The target is a MarR family transcriptional regulator from a Thermoprotei archaeon, possibly a single domain of it: MGCNIDEHAVITLLHSLAAISPSKARSIHELASYLKCKIEDIKGILNRLHEEGYVDKVDNKFFLATKGWLKVLMYYT

The starting binder is an antibody Fv: VH: EVQLVESGGGLVQPGGSLRLSCAASGFTFSDSEMSWVRQAPGKGLEWVATISLGGRFTYYLDSVKGRFTISRDSSKNTLYLQMNSLRAEDTAVYYCAPDDESGLRYWGQGTLVTVSS VL: DIQMTQSPSSLSASVGDRVTITCKASQNIEGDLAWYQQKPGKAPKTLIYLGSKLATGVPSRFSGSGSGTDFTLTISSLQPEDFATYFCLQQDSTPLTFGQGTKVEIK

In silico complex, binder last:
């Protein structure tokens, strides 16, 4: 019963929520709820995205960094 | 089996320095954020610092910021805490802990740092 | 910073008693609350994570409940090995903060 979500799904969700600034950052609980996944299923993905620079973190809430926002644009071209 | 072994504690004068090490095994080191937590004798627990998976991001308790530096070496499965300008209030047992999907689940046995004139 | 207020600071109970320890967060931490047990001279041991999930190898007499700001650790039937100090930890935001601890003693 695993959540079959990848980095693409998480980046796309953050974009759709307009989570692109510190004031719009979303908690892992909120993201897990939207994805219908357990927190355990997406925590590793979020931490990897953060380390790679696609996602920024403020007070353990997440939003798209510039690199992540540009990645979304590539999905639609 | 997860194992965490802290070392490098000791007695040091105020203003001195120490470097703590945490040797980790039994899990994929590069997949975990790592934290230092301390406990003054007879007191509660206090988070000190956290380092991201690759070490790109670090976070510190305000009272240690600028004095302590957390780092990691994935080739050695080792977490470090460089402590400079030590103060009496830094006296504590220092624990390392991986932050995995269950939070701070595993803790080492700790290493004692005593800062005394 | 999020303050964690734990109560009581100590308690005495008999083997077999139901023991309840509470933590109150100064702001909403959703479910980002863990509970730890610490015996003298030993490192803390994880009991509960994410407010209510039982850590591997922890006896089922331990349970966690609550969300938002008010959280409870319950020991349904206290055993002799449960003498320890118990701490909560919020992991919602940095700095991570612990409750001050609850010492559980046998009467």

The site runs across the target's helical residues H29, I39, E40, K43, N47, R48, H50 and E51, strand residue K57, and loop residues including S27, D59 and N60. The heavy chain faces mainly the stretch from E40 to K57, while the light chain meets H29, I39, E40 and the loops. Numbering is sequential along each chain. Every structure and outcome here is computed, and none is measured. Each step alters the parent, the best design up to that point.

The first step is heavy-chain R56Y + F57Y with light-chain D92E. R56 hydrogen-bonds to target E51, F57 rests against target H50, and the backbone of D92 bonds to target N60. By the model, the variant is far less likely to bind. It has no reliable pose in which to read contacts. Losing arginine beside the acidic E51 may hurt, but the three changes cannot be separated.

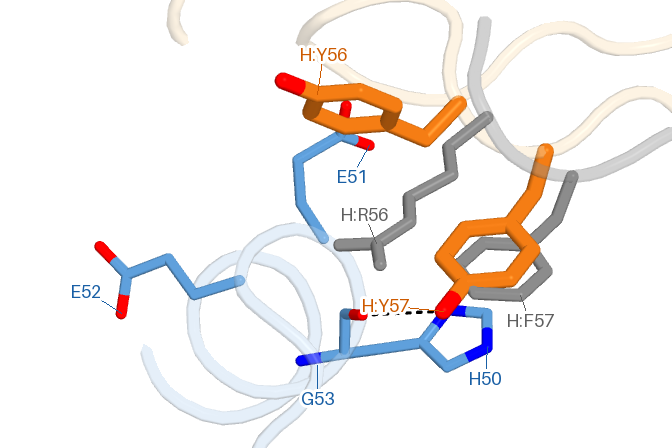
Heavy-chain R56Y + F57Y near target H50 and E51, with old side chains gray, new ones orange and target residues blue. These views use one predicted model apiece and draw its polar contacts as dashes; a bond that most other predictions lack is treated as absent in the text.

Next comes heavy-chain G55Y with light-chain D32F + T94Y. G55 grazes target E51, D32 hydrogen-bonds to and lies against target H29, and T94 brushes target D59. Predicted binding becomes much less likely, and the model cannot place the antibody with confidence. Three aromatic rings replacing small residues may be more than the interface can accommodate.

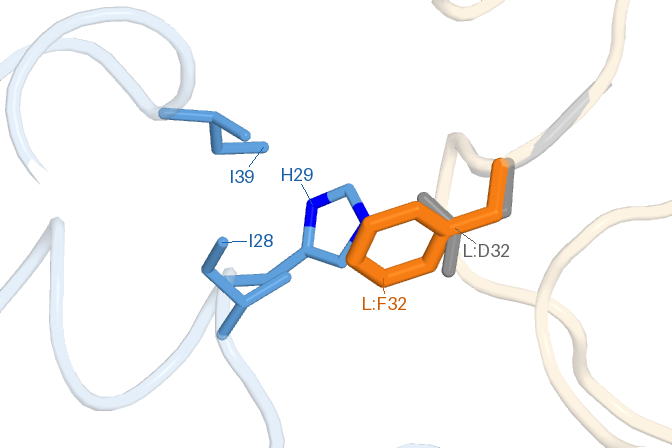
Light-chain D32F, overlaid on the parent's pose, near target I28, H29 and I39.

Heavy-chain E33M + L53F alters a salt bridge and a packing contact. E33 pairs with target K57, while L53 lies against target N47 and R48 and bonds to E51 through its backbone. The model finds this pair far less likely to bind and offers no dependable complex. Methionine cannot form the salt bridge, and phenylalanine may fit poorly in leucine's place.

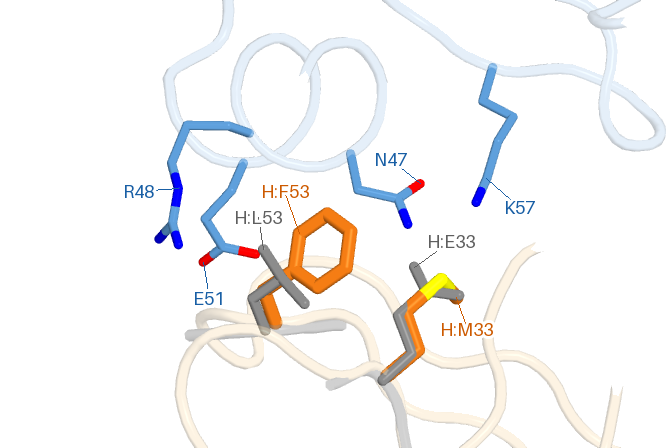
Heavy-chain E33M + L53F, overlaid on the parent's pose, near target N47, R48, E51 and K57.

Light-chain S93A removes the hydroxyl from a CDR-L3 serine that sits against target D59. The result is more likely to bind, by the model, and becomes the parent. Alanine keeps the D59 contact, so the hydroxyl appears dispensable. The hydrogen bond to target N60 passes from light-chain D92 to D32, and light-chain K53 gains packing against target E40. This lone change earns the credit, perhaps by letting the light chain settle differently.

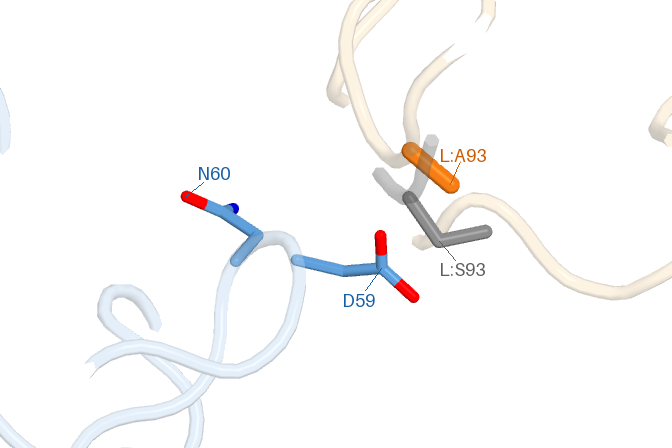
Light-chain S93A beside target D59 and N60.

The following step joins heavy-chain S32V to light-chain G31T. S32 has no lasting contact with the target, and G31 only skims target H29. The modelled likelihood of binding rises, and both changes are kept. V32 still makes no steady contact and T31 still skims H29, but the backbone of heavy-chain S30 now bonds to target R48. The β-branched side chains may steady their loops, though the contacts explain little.

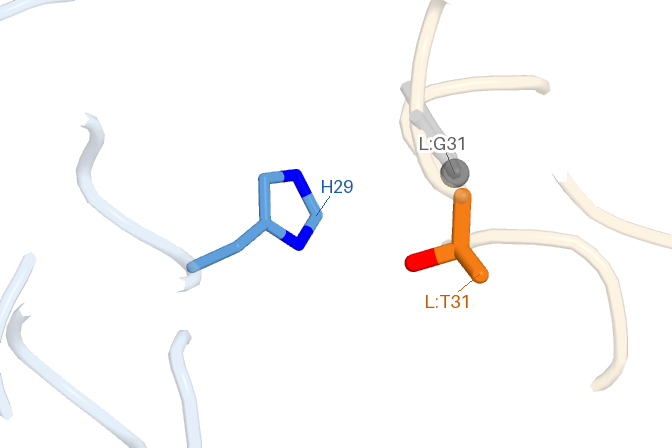
Light-chain G31T next to target H29.

Heavy-chain L53R + G55Y is then combined with light-chain D92H. In this parent L53 packs against target N47, R48 and E51, G55 grazes E51, and D92 lightly touches target D59 and N60. The variant is predicted to be far less likely to bind, with no trustworthy pose. Arginine would bring positive charge close to target R48. G55Y has also now appeared in two heavy losses, which casts suspicion on it without isolating it.

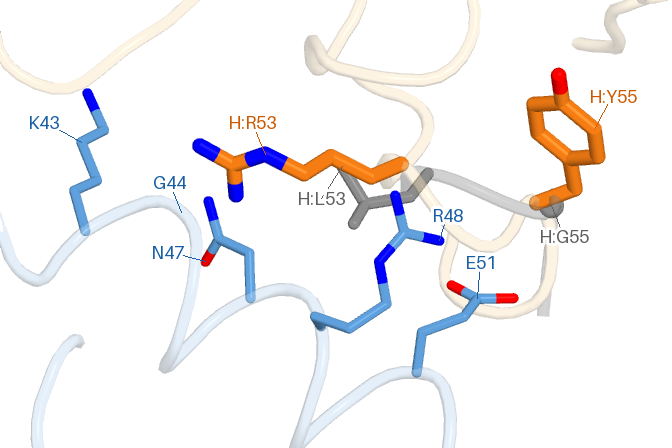
Heavy-chain L53R + G55Y, overlaid on the parent's pose, near target N47, R48 and E51.

Heavy-chain S52A with light-chain D92E makes two small alterations. S52 hydrogen-bonds to target E51, and D92 sits at the fringe of target D59 and N60. By the model, the chance of binding falls steeply, and the placement becomes uncertain. Alanine has no hydroxyl to offer the E51 carboxylate, a plausible cause. However, D92E was also present in the first step and may share the blame.

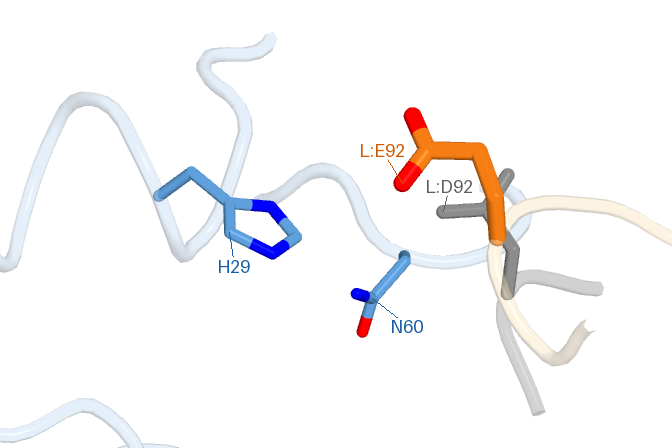
Light-chain D92E near target H29 and N60.

In heavy-chain S30D with light-chain D92K, one residue gains a charge and another reverses it. The S30 backbone bonds to target R48, while D92 has only its glancing contacts with target D59 and N60. The model judges this design less likely to bind. D30 merely brushes R48, forming no salt bridge, and K92 lands near target K61. The lost bond and repulsion between the lysines could each contribute.

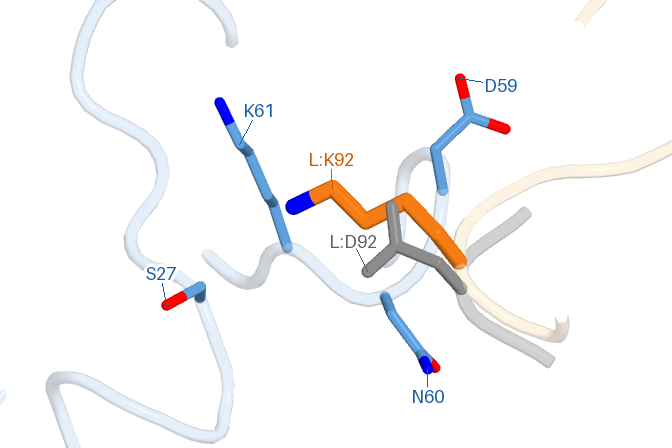
Light-chain D92K among target S27, D59, N60 and K61.

Heavy-chain G54K + F57H comes next, together with light-chain D92N. G54 bonds to target E51 through its backbone, F57 leans on target H50, and D92 remains just within reach of target D59 and N60. This combination is more likely to bind in the model, and all three changes carry forward. K54 keeps the backbone bond and adds packing against E51. H57 retains ring contact with H50 and hydrogen-bonds to both its side chain and its backbone, which phenylalanine's ring cannot do. N92 stays peripheral, but sheds a negative charge near D59. These gains may outweigh the loss of the heavy-chain S30 bond to target R48 and of light-chain L50 packing on target E40.

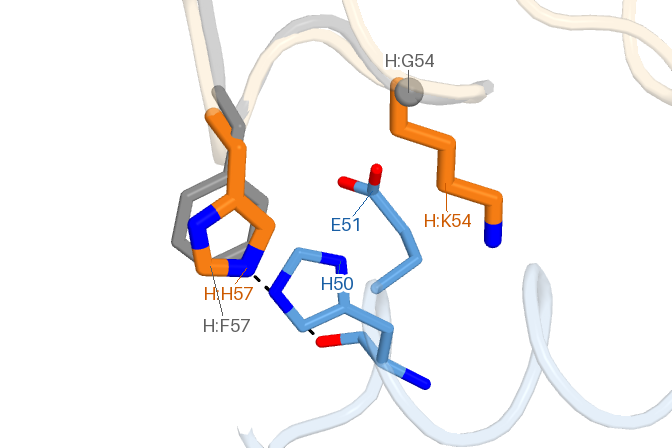
Heavy-chain G54K + F57H beside target H50 and E51.

Heavy-chain L53A + D100Y shrinks one side chain and enlarges another. L53 covers target N47, R48 and E51, and the D100 backbone bonds to target K43. Binding is far less likely, according to the model. A53 hardly reaches E51, Y100 has no stable contact, and heavy-chain E101 leaves target E40, although light-chain A93 regains contact with target D59. Grip appears to be lost in CDR-H2 and CDR-H3 together.

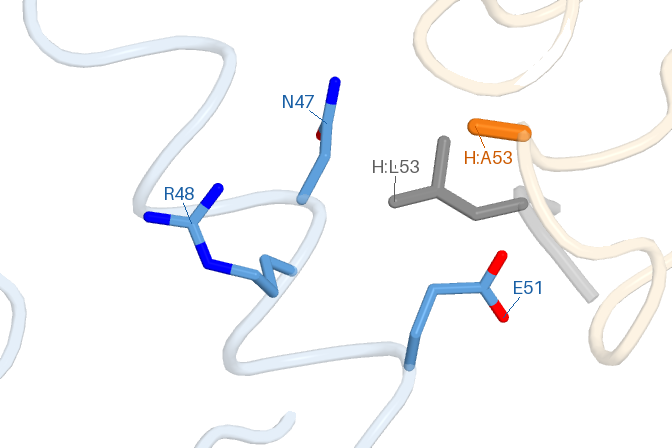
Heavy-chain L53A facing target N47, R48 and E51.

Another step introduces tyrosine in each chain, as heavy-chain L53Y with light-chain E30Y. L53 holds the same patch, and E30 hydrogen-bonds to target S27 while resting on H29. The model makes this variant much less likely to bind and settles on no clear arrangement. The E30 bond may be missed. Still, aromatic, charged and small replacements for L53 have all accompanied large losses, suggesting that leucine's shape suits this spot.

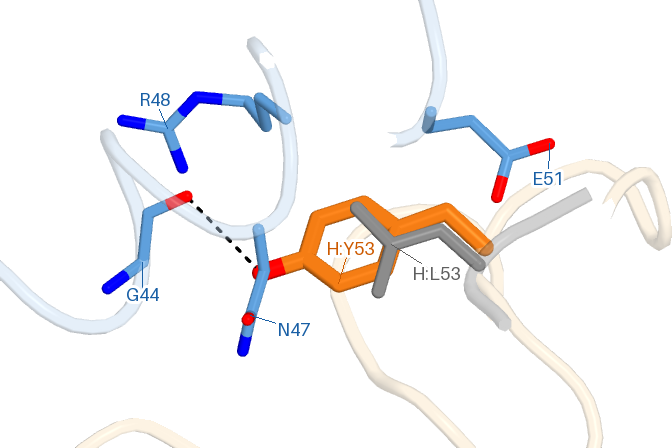
Heavy-chain L53Y, overlaid on the parent's pose, near target G44, N47, R48 and E51.

Light-chain D32L + P95L places leucines in CDR-L1 and CDR-L3. D32 hydrogen-bonds to and packs against target H29, whereas P95 has no regular target contact. The pair is more likely to bind, by the model, and gives the new parent. L32 packs against both H29 and N60, while L95 stays clear of the target. Light-chain E30 and T31 take over hydrogen bonding to H29, and light-chain N92 forms a backbone-to-backbone bond with N60. Position 32 seems to suit a moderate nonpolar side chain when its neighbors supply the polar contacts, though removing the proline could also help by reshaping CDR-L3.

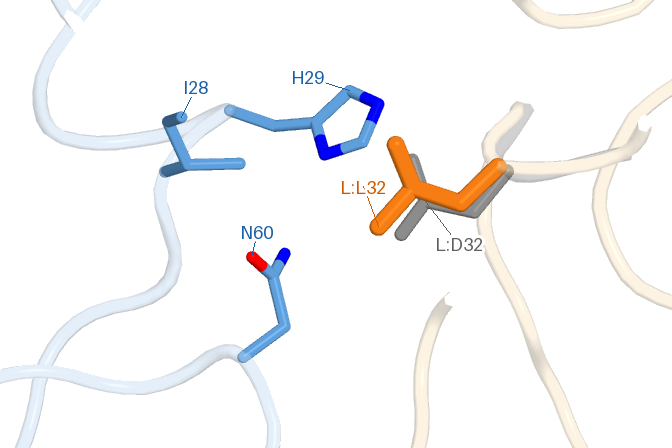
Light-chain D32L near target I28, H29 and N60.

Light-chain L96W enlarges a residue with no sustained contact to the target. On its own, it leaves the design far less likely to bind in the model. W96 makes no steady contact either, and light-chain T94 even gains a hydrogen bond to target D59, so the contacts do not explain the loss. This position commonly lies between the antibody's two domains, where tryptophan might disturb the support for the loops.

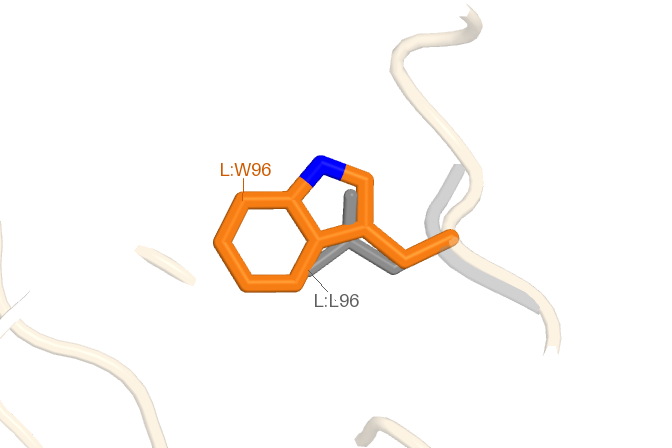
Light-chain L96W, with no target residue close enough to be drawn.

Heavy-chain H57F + E101Y restores the original phenylalanine and adds a ring to CDR-H3. H57 hydrogen-bonds to and packs against target H50, and E101 lies against target E40. The computed likelihood of binding drops sharply. F57 keeps only the packing. Y101 spreads over target I39, E40 and K43, and heavy-chain R56 gains a bond to the target E51 backbone, but heavy-chain D99 loses its salt bridge to K43 and D100 loses its backbone bond there. The broader packing apparently cannot replace the polar contacts at H50 and K43.

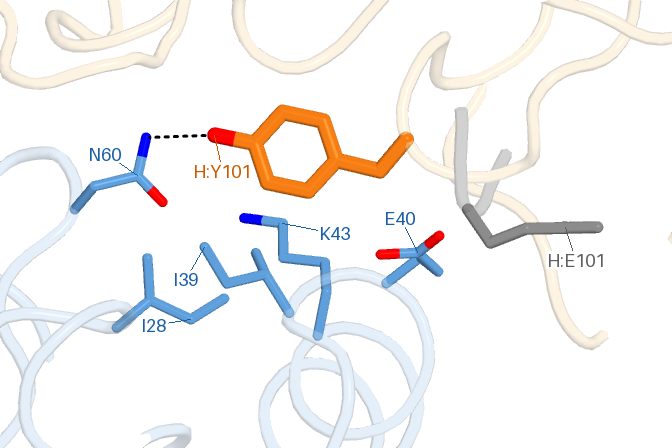
Heavy-chain E101Y near target I39, E40 and K43.

Heavy-chain E33D + L53Y + K54N alters CDR-H1 and CDR-H2 together. E33 by now only grazes target N47 and K57, L53 packs against N47, R48 and E51, and K54 bonds to and lies along E51. By the model, this variant is far less likely to bind, and no convincing pose emerges. The result fits the pattern at position 53, although losing the lysine beside E51 may also matter.

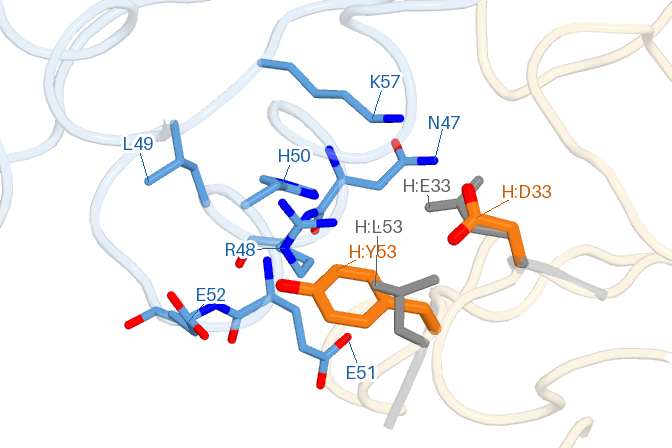
Heavy-chain E33D + L53Y, overlaid on the parent's pose, near target N47, R48, E51 and K57.

The best design overall carries heavy-chain S32V + G54K + F57H and light-chain G31T + D32L + D92N + S93A + P95L. It has a confidently modelled interface and is predicted to be far more likely to bind than the start.

Its sequences are: VH: EVQLVESGGGLVQPGGSLRLSCAASGFTFSDVEMSWVRQAPGKGLEWVATISLKGRHTYYLDSVKGRFTISRDSSKNTLYLQMNSLRAEDTAVYYCAPDDESGLRYWGQGTLVTVSS VL: DIQMTQSPSSLSASVGDRVTITCKASQNIETLLAWYQQKPGKAPKTLIYLGSKLATGVPSRFSGSGSGTDFTLTISSLQPEDFATYFCLQQNATLLTFGQGTKVEIK

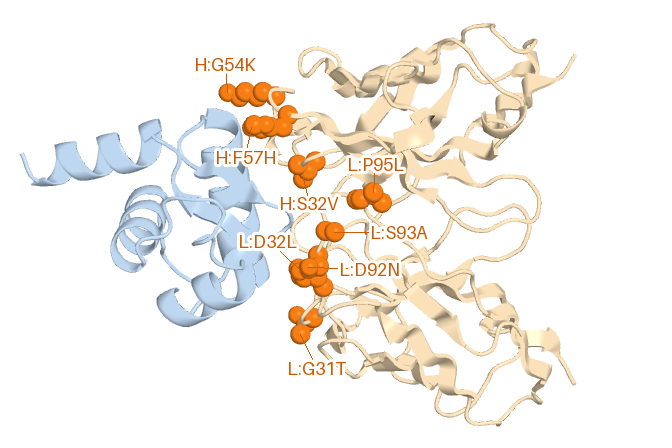
The final complex, with the target pale blue, the binder pale orange and side chains that differ from the start as orange spheres.

Against this target, the predictions favor a heavy chain that surrounds E51 with hydrogen bonds, from the S52 hydroxyl and the backbones of L53, K54 and R56. They favor leucine at heavy-chain 53 against target N47 and R48, a hydrogen-bonding ring at 57 against target H50, and the acidic D99 with the D100 backbone at target K43. The starting salt bridges to target R48 and K57 do not persist.

In the light chain, the favored arrangement pairs K53 with target E40, offers polar E30 and T31 to target H29, and packs L32 against H29 and N60. Near target D59 and N60, it has a neutral asparagine at 92 and a small alanine at 93.

The predictions argue against replacing heavy-chain L53, putting tyrosine at heavy-chain 55, giving light-chain 92 a long charged side chain, or trading the K43 contacts for extra packing. These warnings rest on combined changes, whereas tryptophan at light-chain 96 is disfavored on its own.